# Shaping a nanobody against an MmcQ/YjbR family protein

A protein surface that mixes hydrocarbon side chains with charged ones poses two problems for a binder: covering the nonpolar groups closely, and leaving the polar groups with either water or a hydrogen-bonding partner. The site studied here, on an MmcQ/YjbR family DNA-binding protein from Microbacteriaceae, was such a surface, with nonpolar strands beside arginine-bearing helical segments.

Target sequence: MSVDQDNDVLVTSDGLRARGRLFAFMDGNDLVVALPEARARDLIQRAVGYEFEATGHPGRAWVRIRDRQLWSELAREAHEYVGEPPVGGDS

Starting nanobody sequence: QVQLQESGGGLVQAGGSLRLSCAASGSISSFNLMGWYRQAPGKEREFVAGIILSIFTEYADSVKGRFTISRDNDTVYLQMNSLKPEDTAVYYCAAGPNSLNFEASDMDYWGQGTQVTVSS

Computed backbone of the complex, before any changes:
Amino acid sequence: MSVDQDNDVLVTSDGLRARGRLFAFMDGNDLVVALPEARARDLIQRAVGYEFEATGHPGRAWVRIRDRQLWSELAREAHEYVGEPPVGGDS
Amino acid sequence: QVQLQESGGGLVQAGGSLRLSCAASGSISSFNLMGWYRQAPGKEREFVAGIILSIFTEYADSVKGRFTISRDNDTVYLQMNSLKPEDTAVYYCAAGPNSLNFEASDMDYWGQGTQVTVSS
């Protein structure tokens, strides 16, 4: 139970993946993370994050984070976001 | 210029513990990857443990449950418990400031190594 996070994070040349889903990578000196749309919008509105055009990763709200002090926490949020089991049609 | 300095190696009996430390000559707050590798005589260098963005940890299968990597500001530690003779090696600290990948070729900085010897 306590090691599920470590077991599902895969380090690849493209960045960090959970369950095959890319959630964090470096673009230049900035961290780019996949976050829920409302969270990404909030960070951008507050000028904490910046829009990132992810041509190769459509359908996700990618946010560029320049403040290194935020990288660990936002990467954790991104991991939890993409690593969540699907809330499927099971009753 | 950044230099990594290991400390804490030595001789210990099987079943014992050691804690390795790695300090940078400059601040390591901006390092994305910090990790430990080891090499025994006549063997290939192998990954031991690493920490990514100060939050995600990875371990080689041979050390899971016995070794713990941690970070406290500018120092990275490797706590080694339940040591076995097979853990005898030179342990190297390595850092990749702009990488998220523990390939040895992606590690930009290396320490000089510290010897760990586990007697039976």
């Amino acid at each position: 139970m306590s090691v599920d996070q470590d077991n599902d994070v895969l380090v690849t040349s493209d960045g960090l993946r959970a369950r095959g889903r890319l959630f964090a990578f470096m673009d230049g000196n900035d961290l780019v993370v996949a976050l829920p749309e409302a969270r990404a919008r909030d960070l951008i509105q507050r000028a904490v994050g910046y829009e990132f055009e992810a041509t190769g990763h459509p359908g996700r709200a990618w946010v560029r984070i320049r403040d290194r002090q935020l990288w660990s926490e936002l990467a954790r949020e991104a991991h939890e976001y993409v690593g969540e089991p699907p809330v499927g049609g099971d009753s | 210029q950044v230099q990594l300095q290991e400390s804490g190696g030595g001789l210990v009996q099987a079943g014992g513990s050691l804690r390795l430390s790695c300090a940078a000559s400059g601040s390591i707050s901006s390092f994305n990857l910090m990790g430990w590798y080891r090499q025994a005589p006549g063997k290939e260098r192998e990954f031991v443990a690493g920490i990514i963005l100060s939050i995600f940890t990875e371990y080689a299968d041979s050390v899971k449950g016995r070794f713990t990597i941690s970070r406290d500001n500018d120092t990275v530690y490797l706590q080694m418990n339940s040591l076995k003779p097979e853990d005898t090696a030179v342990y190297y600290c390595a850092a990749g400031p702009n990488s998220l990948n523990f390939e040895a070729s992606d590690m930009d900085y290396w320490g000089q190594g510290t010897q760990v010897t586990v007697s039976s």

Residues were numbered sequentially along each chain, without an antibody numbering scheme. Every structure and binding effect described here was a computed prediction rather than a measurement.

In the starting model, the nanobody's CDR2 loop reached from the target's strand residues Val11, Leu16 and Phe23 to its helical residues Ser72, Ala75, Arg76 and His79. Leu100 of CDR3 lay against target Leu16, Phe25 and Met26, and Ser30 of CDR1 met target Arg68. Each trial introduced one or more mutations into the best nanobody so far, the running best, and was compared with it.

## Trial 1

Tryptophan in place of Phe56 in CDR2 performed about as well in silico as the starting design and was not kept. Both rings contacted target Val9, Leu16, Phe23, Ala75 and His79, with tryptophan trading Gln5 for Arg76. This patch apparently accepted a larger aromatic group without rewarding it.

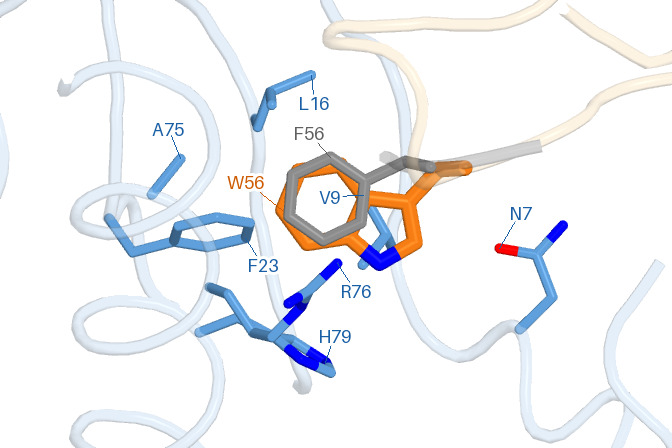
Tryptophan (orange) in place of Phe56 (gray), with target residues including Val9, Leu16, Phe23 and His79 in blue. In every panel, a dashed line is a polar contact in that particular model; the discussion ignores those that don't recur across predictions.

## Trial 2

Aspartate in place of Ser54 in CDR2, with arginine in place of Asn98 in CDR3, left the prediction essentially unchanged, and neither was retained. Position 54 still only grazed target Ser72. Arg98 turned a marginal contact with target Asn29 into a hydrogen bond, without evident benefit.

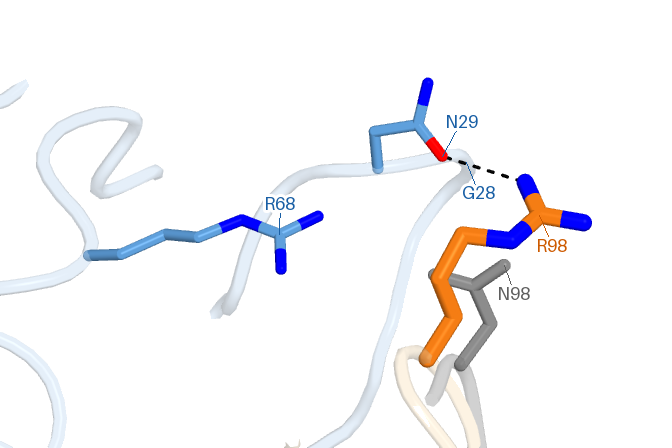
Arginine in place of Asn98, with target Gly28, Asn29 and Arg68.

## Trial 3

Methionine in place of Leu53 and tyrosine in place of Ser54 were together strongly disfavored by the calculation. The backbone of Leu53 had hydrogen-bonded to target Ser72, which Ser54 brushed, but the variant could not be placed reliably. Added bulk beside the helix may have interfered, although neither mutation was tested alone.

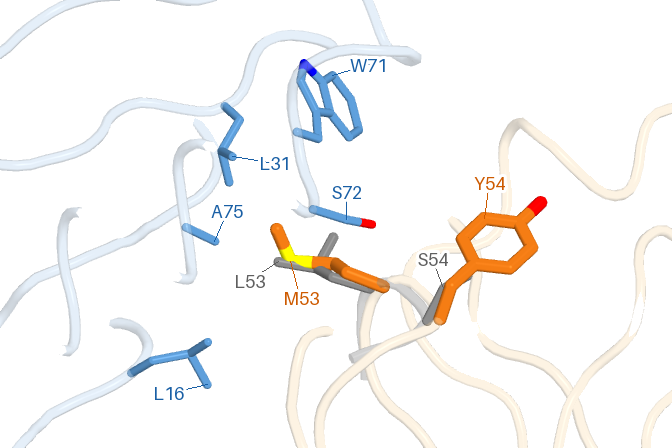
Methionine and tyrosine in place of Leu53 and Ser54, overlaid on the earlier pose with target Leu31, Trp71 and Ser72.

## Trial 4

With threonine in place of Asn101 in CDR3, the design roughly tied the running best in silico and was set aside. Asparagine had skimmed target Val11, Thr12 and Ser13. Threonine, which carries a methyl group, settled against Val11, a gain apparently too small to matter.

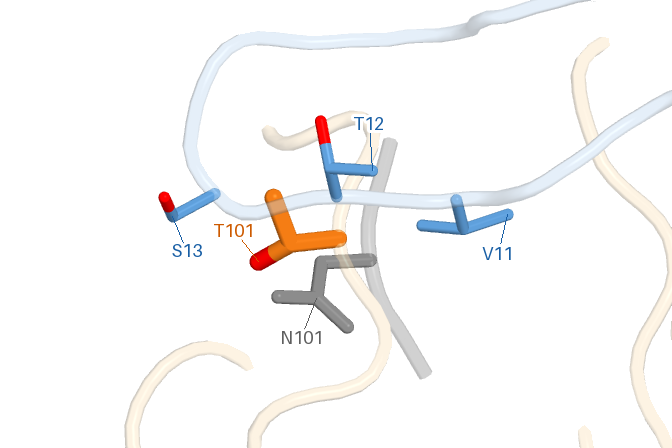
Threonine in place of Asn101, with target Val11, Thr12 and Ser13.

## Trial 5

Leucine in place of Ile55 and aspartate in place of Asn101 were neither favored nor disfavored by the calculation, and were dropped. Position 55 kept its contact with target Arg76 but lost Ser72, while position 101 remained peripheral. New hydrogen bonds to target Arg68, from the binder's Asn98 and Pro97 backbone, brought no net advantage.

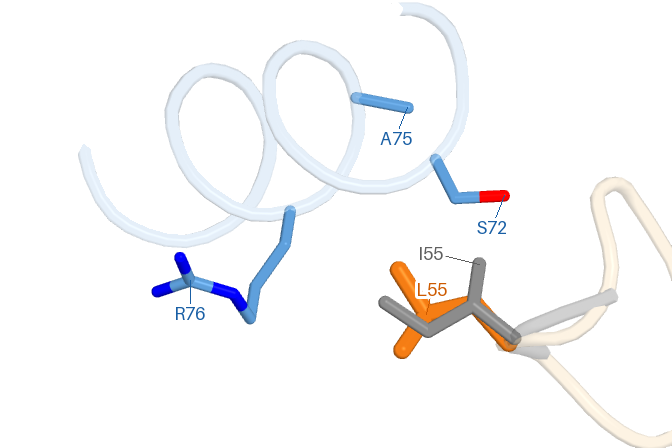
Leucine in place of Ile55, with target Ser72, Ala75 and Arg76.

## Trial 6

Asparagine in place of Phe56 underperformed in silico. Of the target residues around the ring, including Leu16, Phe23 and His79, the small amide retained only Val9. The nanobody shifted, bringing its Ile55 onto target Phe23 and forming CDR3 hydrogen bonds to target Arg68 and Asn29. These apparently could not repay the lost nonpolar packing.

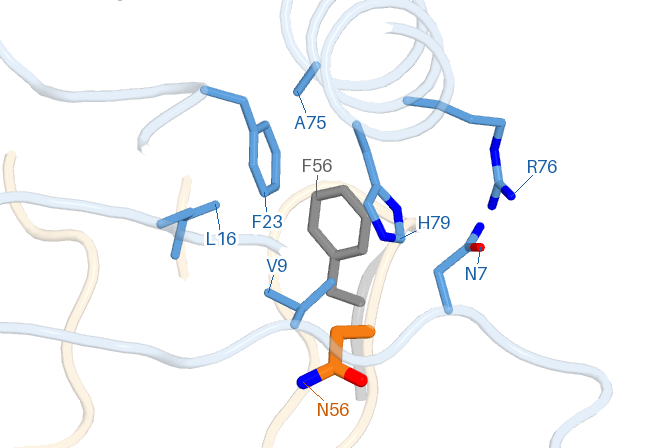
Asparagine in place of Phe56, with target Val9, Leu16, Phe23 and His79.

## Trial 7

Methionine in place of Phe56, tyrosine in place of Asn98, methionine in place of Leu100 and valine in place of Phe102 underperformed severely in silico. No dependable binding geometry emerged. Asn98 and Phe102 had made only glancing contacts, so altering both Phe56 and Leu100 around target Leu16 was a likelier, though unproven, cause.

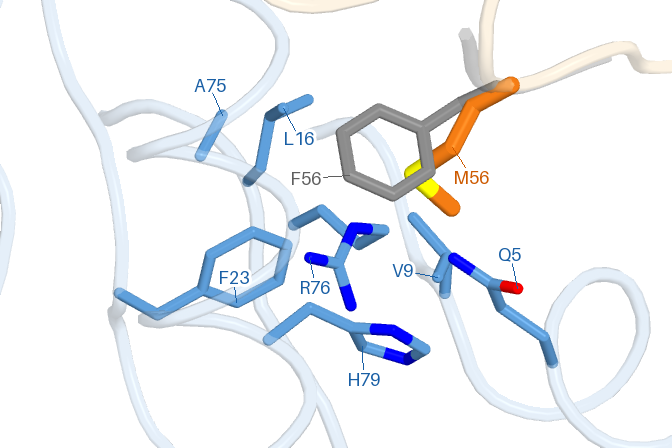
Methionine in place of Phe56, overlaid on the earlier pose with target Val9, Leu16, Phe23 and His79.

## Trial 8

This trial combined lysine in place of Ser30, glycine in place of Leu53, tryptophan in place of Glu58 and methionine in place of Phe102. The calculation heavily disfavored the set and left its placement uncertain. Lysine might have repelled target Arg68, and glycine might have loosened the backbone bonded to target Ser72, but the effects could not be separated.

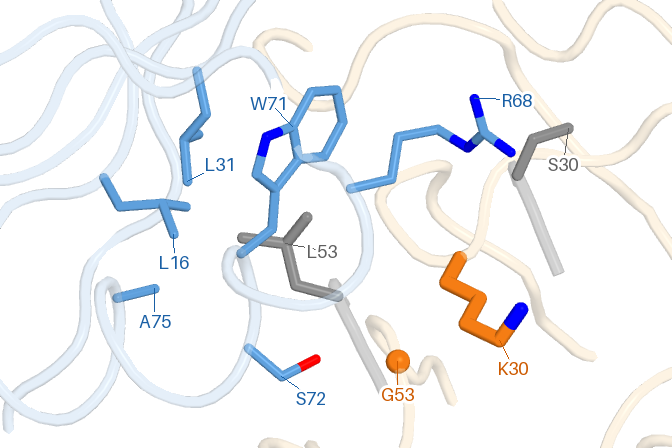
Glycine and lysine in place of Leu53 and Ser30, overlaid on the earlier pose with target Arg68, Trp71 and Ser72.

## Trial 9

Leucine in place of Phe56 was strongly disfavored by the calculation. Phenylalanine had bridged the target's strands and helix, whereas leucine yielded no trustworthy complex. Since tryptophan had been tolerated, a broad aromatic face seemed to matter beyond hydrophobicity alone. The contacts did not explain why leucine fared worse than asparagine.

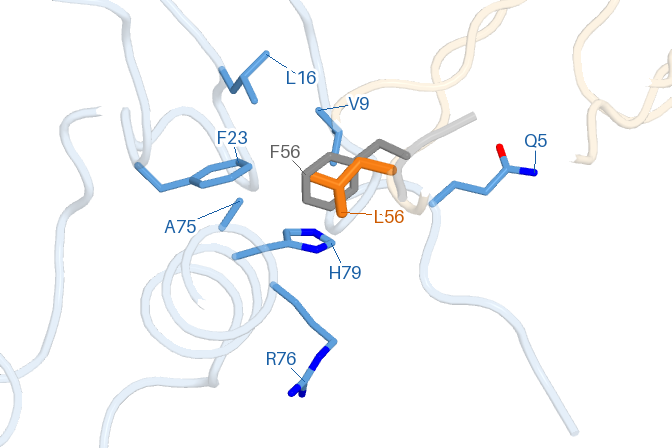
Leucine in place of Phe56, with target Val9, Leu16, Phe23 and Ala75.

## Trial 10

Aspartate in place of Ser29 in CDR1 and arginine in place of Pro97 in CDR3 outperformed the starting design in silico, giving a new running best. Position 29 had no persistent target contact before or after. Position 97, previously unengaged, gained a backbone hydrogen bond to target Arg68, and binder Asn98 also bonded to that residue.

Similar bonds had brought no gain in trial 5, however, and Arg97 put a positive charge near the target's arginine. The contacts thus did not fully explain the improvement, and neither mutation could be credited alone.

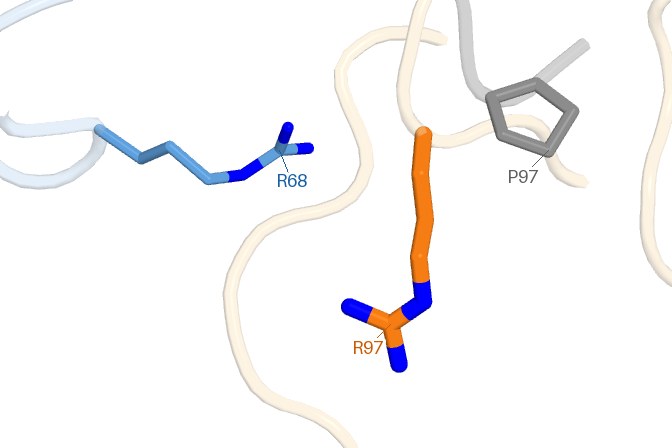
Arginine in place of Pro97, with target Arg68.

## Trial 11

Tyrosine in place of Ile52, arginine in place of Leu53, proline in place of Ile55 and aspartate in place of Leu100 greatly underperformed the new running best in silico. The original aliphatic residues had covered parts of the target including Val11, Leu16, Phe25 and Trp71. The variant lacked a reliable docked arrangement, plausibly in part because charges are costly to bury on such a surface.

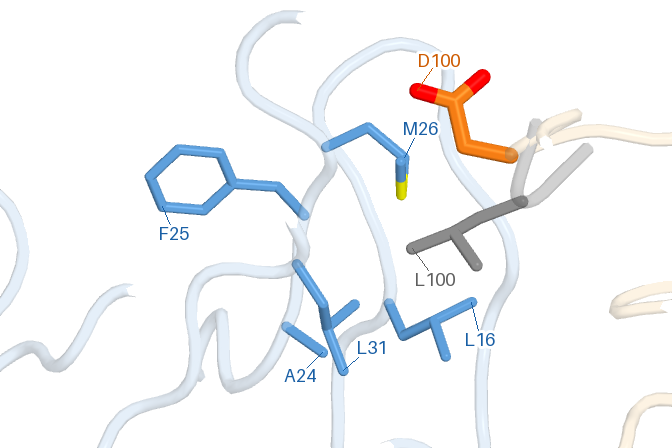
Aspartate in place of Leu100, overlaid on the earlier pose with target Leu16, Phe25, Met26 and Leu31.

## Trial 12

Next came glutamate in place of Leu53, tyrosine in place of Glu58, arginine in place of Tyr59 and isoleucine in place of Leu100, a set the calculation sharply disfavored. Its position on the target was unresolved. A charge beside target Trp71, or altered branching against target Leu16 and Phe25, could have contributed.

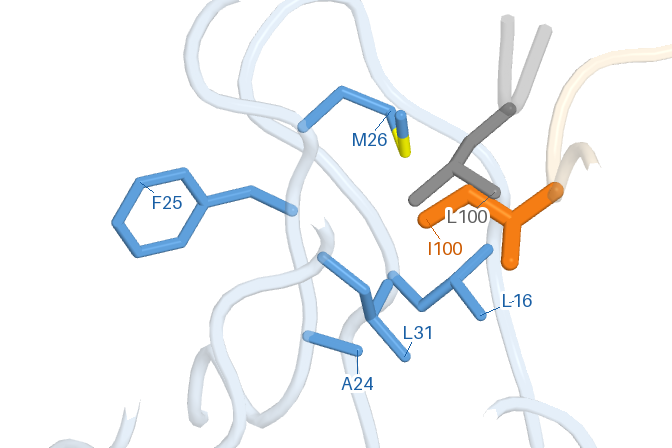
Isoleucine in place of Leu100, with target Leu16, Phe25, Met26 and Leu31.

## Trial 13

Arginine in place of Leu100 underperformed by a wide margin in silico. Leucine had nestled among target Leu16, Phe25, Met26 and Leu31, and with arginine no credible complex was obtained. This single mutation suggested that a long, charged side chain was poorly suited to that nonpolar patch.

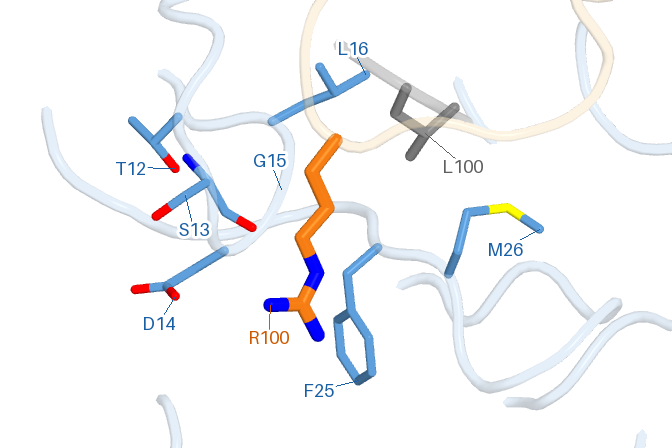
Arginine in place of Leu100, overlaid on the earlier pose with target Asp14, Leu16, Phe25 and Met26.

## Trial 14

Tyrosine in place of both Asn98 and Leu100 was heavily disfavored by the calculation. Tyr100 spread toward target Val11, Thr12, Asp14 and Gly15 and hydrogen-bonded to the Met26 backbone, but left Leu31. Tyr98 merely brushed target Gly28, and the bonds from binder positions 97 and 98 to target Arg68 disappeared. The rings may have displaced CDR3, so that wider contact meant a poorer fit.

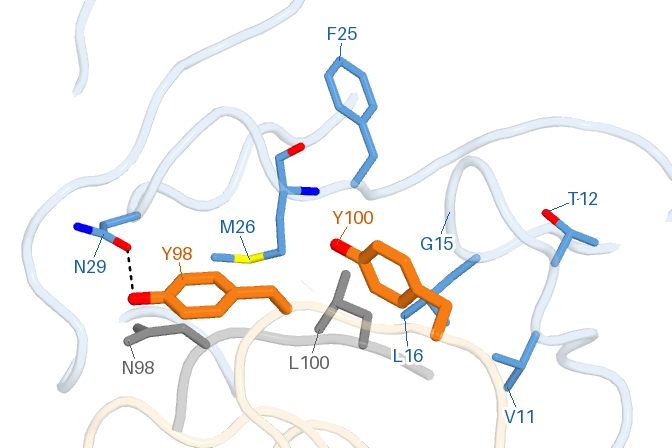
Tyrosines in place of Leu100 and Asn98, with target Val11, Leu16, Phe25, Met26 and Asn29.

## Trial 15

With histidine in place of Phe56, serine in place of Thr57, valine in place of Glu58 and serine in place of Asn98, the design underperformed badly in silico. His56 hydrogen-bonded to the target backbone at Asp6 and Val9, abandoning Leu16, Phe23, Ala75 and His79. Val58 scarcely reached target Val11, Ser98 lacked the bond to target Arg68, and position 57 stayed marginal. A small polar ring seemed a poor substitute for phenylalanine, though the other losses confounded that reading.

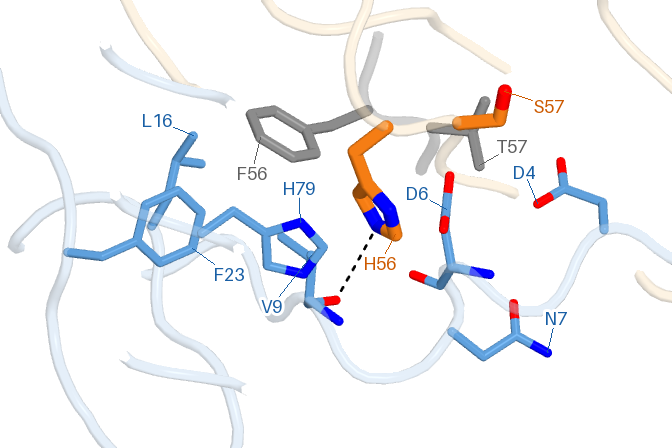
Histidine and serine in place of Phe56 and Thr57, with target Asp4, Asp6, Val9 and Phe23.

## Trial 16

Phenylalanine in place of Glu58 in CDR2 was favored by the calculation and carried forward. Glutamate had rested only on target Val11, whereas the ring also reached Val3, Gln5 and Val9. Binder Phe47 now met target Met1, and binder Glu103 hydrogen-bonded to that residue's backbone. An aromatic ring probably suited the cluster of valines better than a carboxylate, extending the nonpolar interface beside binder Phe56.

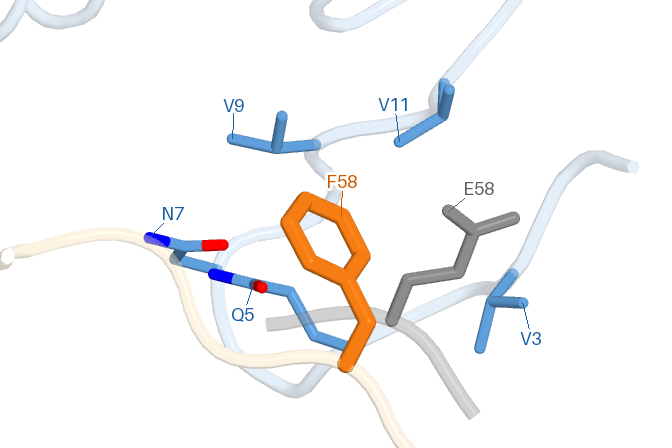
Phenylalanine in place of Glu58, with target Val3, Gln5, Val9 and Val11.

## Trial 17

Glycine in place of Ser54 made no appreciable difference in silico, so the running best stood. Either residue only grazed target Ser72. Binder Phe58 lost target Val3, and binder Glu103 lost its bond to target Met1, suggesting that these contacts near the chain end contributed little.

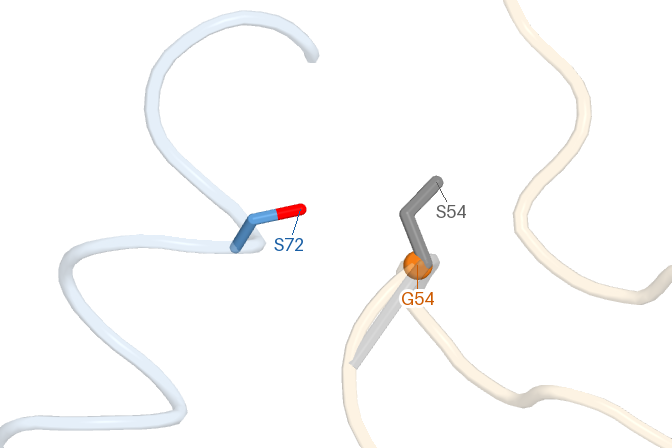
Glycine in place of Ser54, with target Ser72.

## Trial 18

Aspartate in place of Ser30, leucine in place of Met34, glycine in place of Ser54 and serine in place of Asp106 together outperformed the running best in silico, and all were kept. Position 30 preserved its backbone hydrogen bond to target Arg68, position 54 remained marginal, and positions 34 and 106 had no lasting target contact. Binder Ile55 gained target Ala75, while binder Asn98, Leu100 and Glu103 lost contacts with target Asn29, Ala24 and Met1, respectively. Attraction between Asp30 and the target's arginine may have helped, but no variant isolated it.

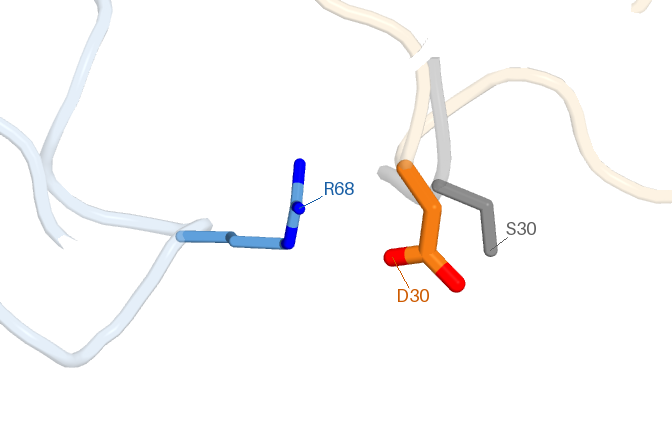
Aspartate in place of Ser30, with target Arg68.

## The resulting design and the site's preferences

The design from trial 18 was the overall best, combining the mutations of trials 10, 16 and 18. It far outperformed the starting nanobody in silico, and its interface was predicted with confidence.

Final sequence: QVQLQESGGGLVQAGGSLRLSCAASGSIDDFNLLGWYRQAPGKEREFVAGIILGIFTFYADSVKGRFTISRDNDTVYLQMNSLKPEDTAVYYCAAGRNSLNFEASSMDYWGQGTQVTVSS

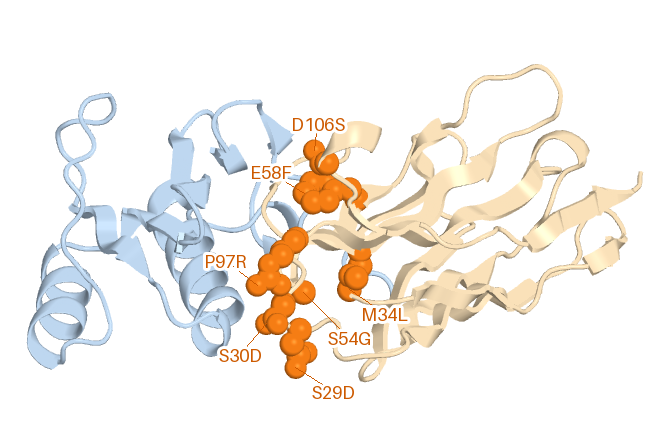
The whole final complex, with the target pale blue, the binder pale orange and side chains that differ from the start as orange spheres.

The predictions favored a nonpolar core of particular shape. At binder position 56 they preferred phenylalanine or tryptophan, spanning target Val9, Leu16, Phe23, Ala75 and His79. At position 58 they preferred phenylalanine to glutamate against target Val9 and Val11. At position 100, facing target Leu16, Phe25 and Met26, every variant without leucine fared much worse, although only arginine was tested alone. The binder's aliphatic Ile52, Leu53 and Ile55 completed the core, on the weaker evidence of combined mutations.

At the rim, the favored designs offered hydrogen bonds to target Arg68 from Asn98 and the backbone of position 30, and to target Ser72 from the backbone of Leu53. Binder positions 54 and 101 tolerated the small residues tried. The predictions argued against a smaller or nonaromatic residue at 56, against charge or added bulk at 100, and against trading well-fitted nonpolar packing for extra hydrogen bonds.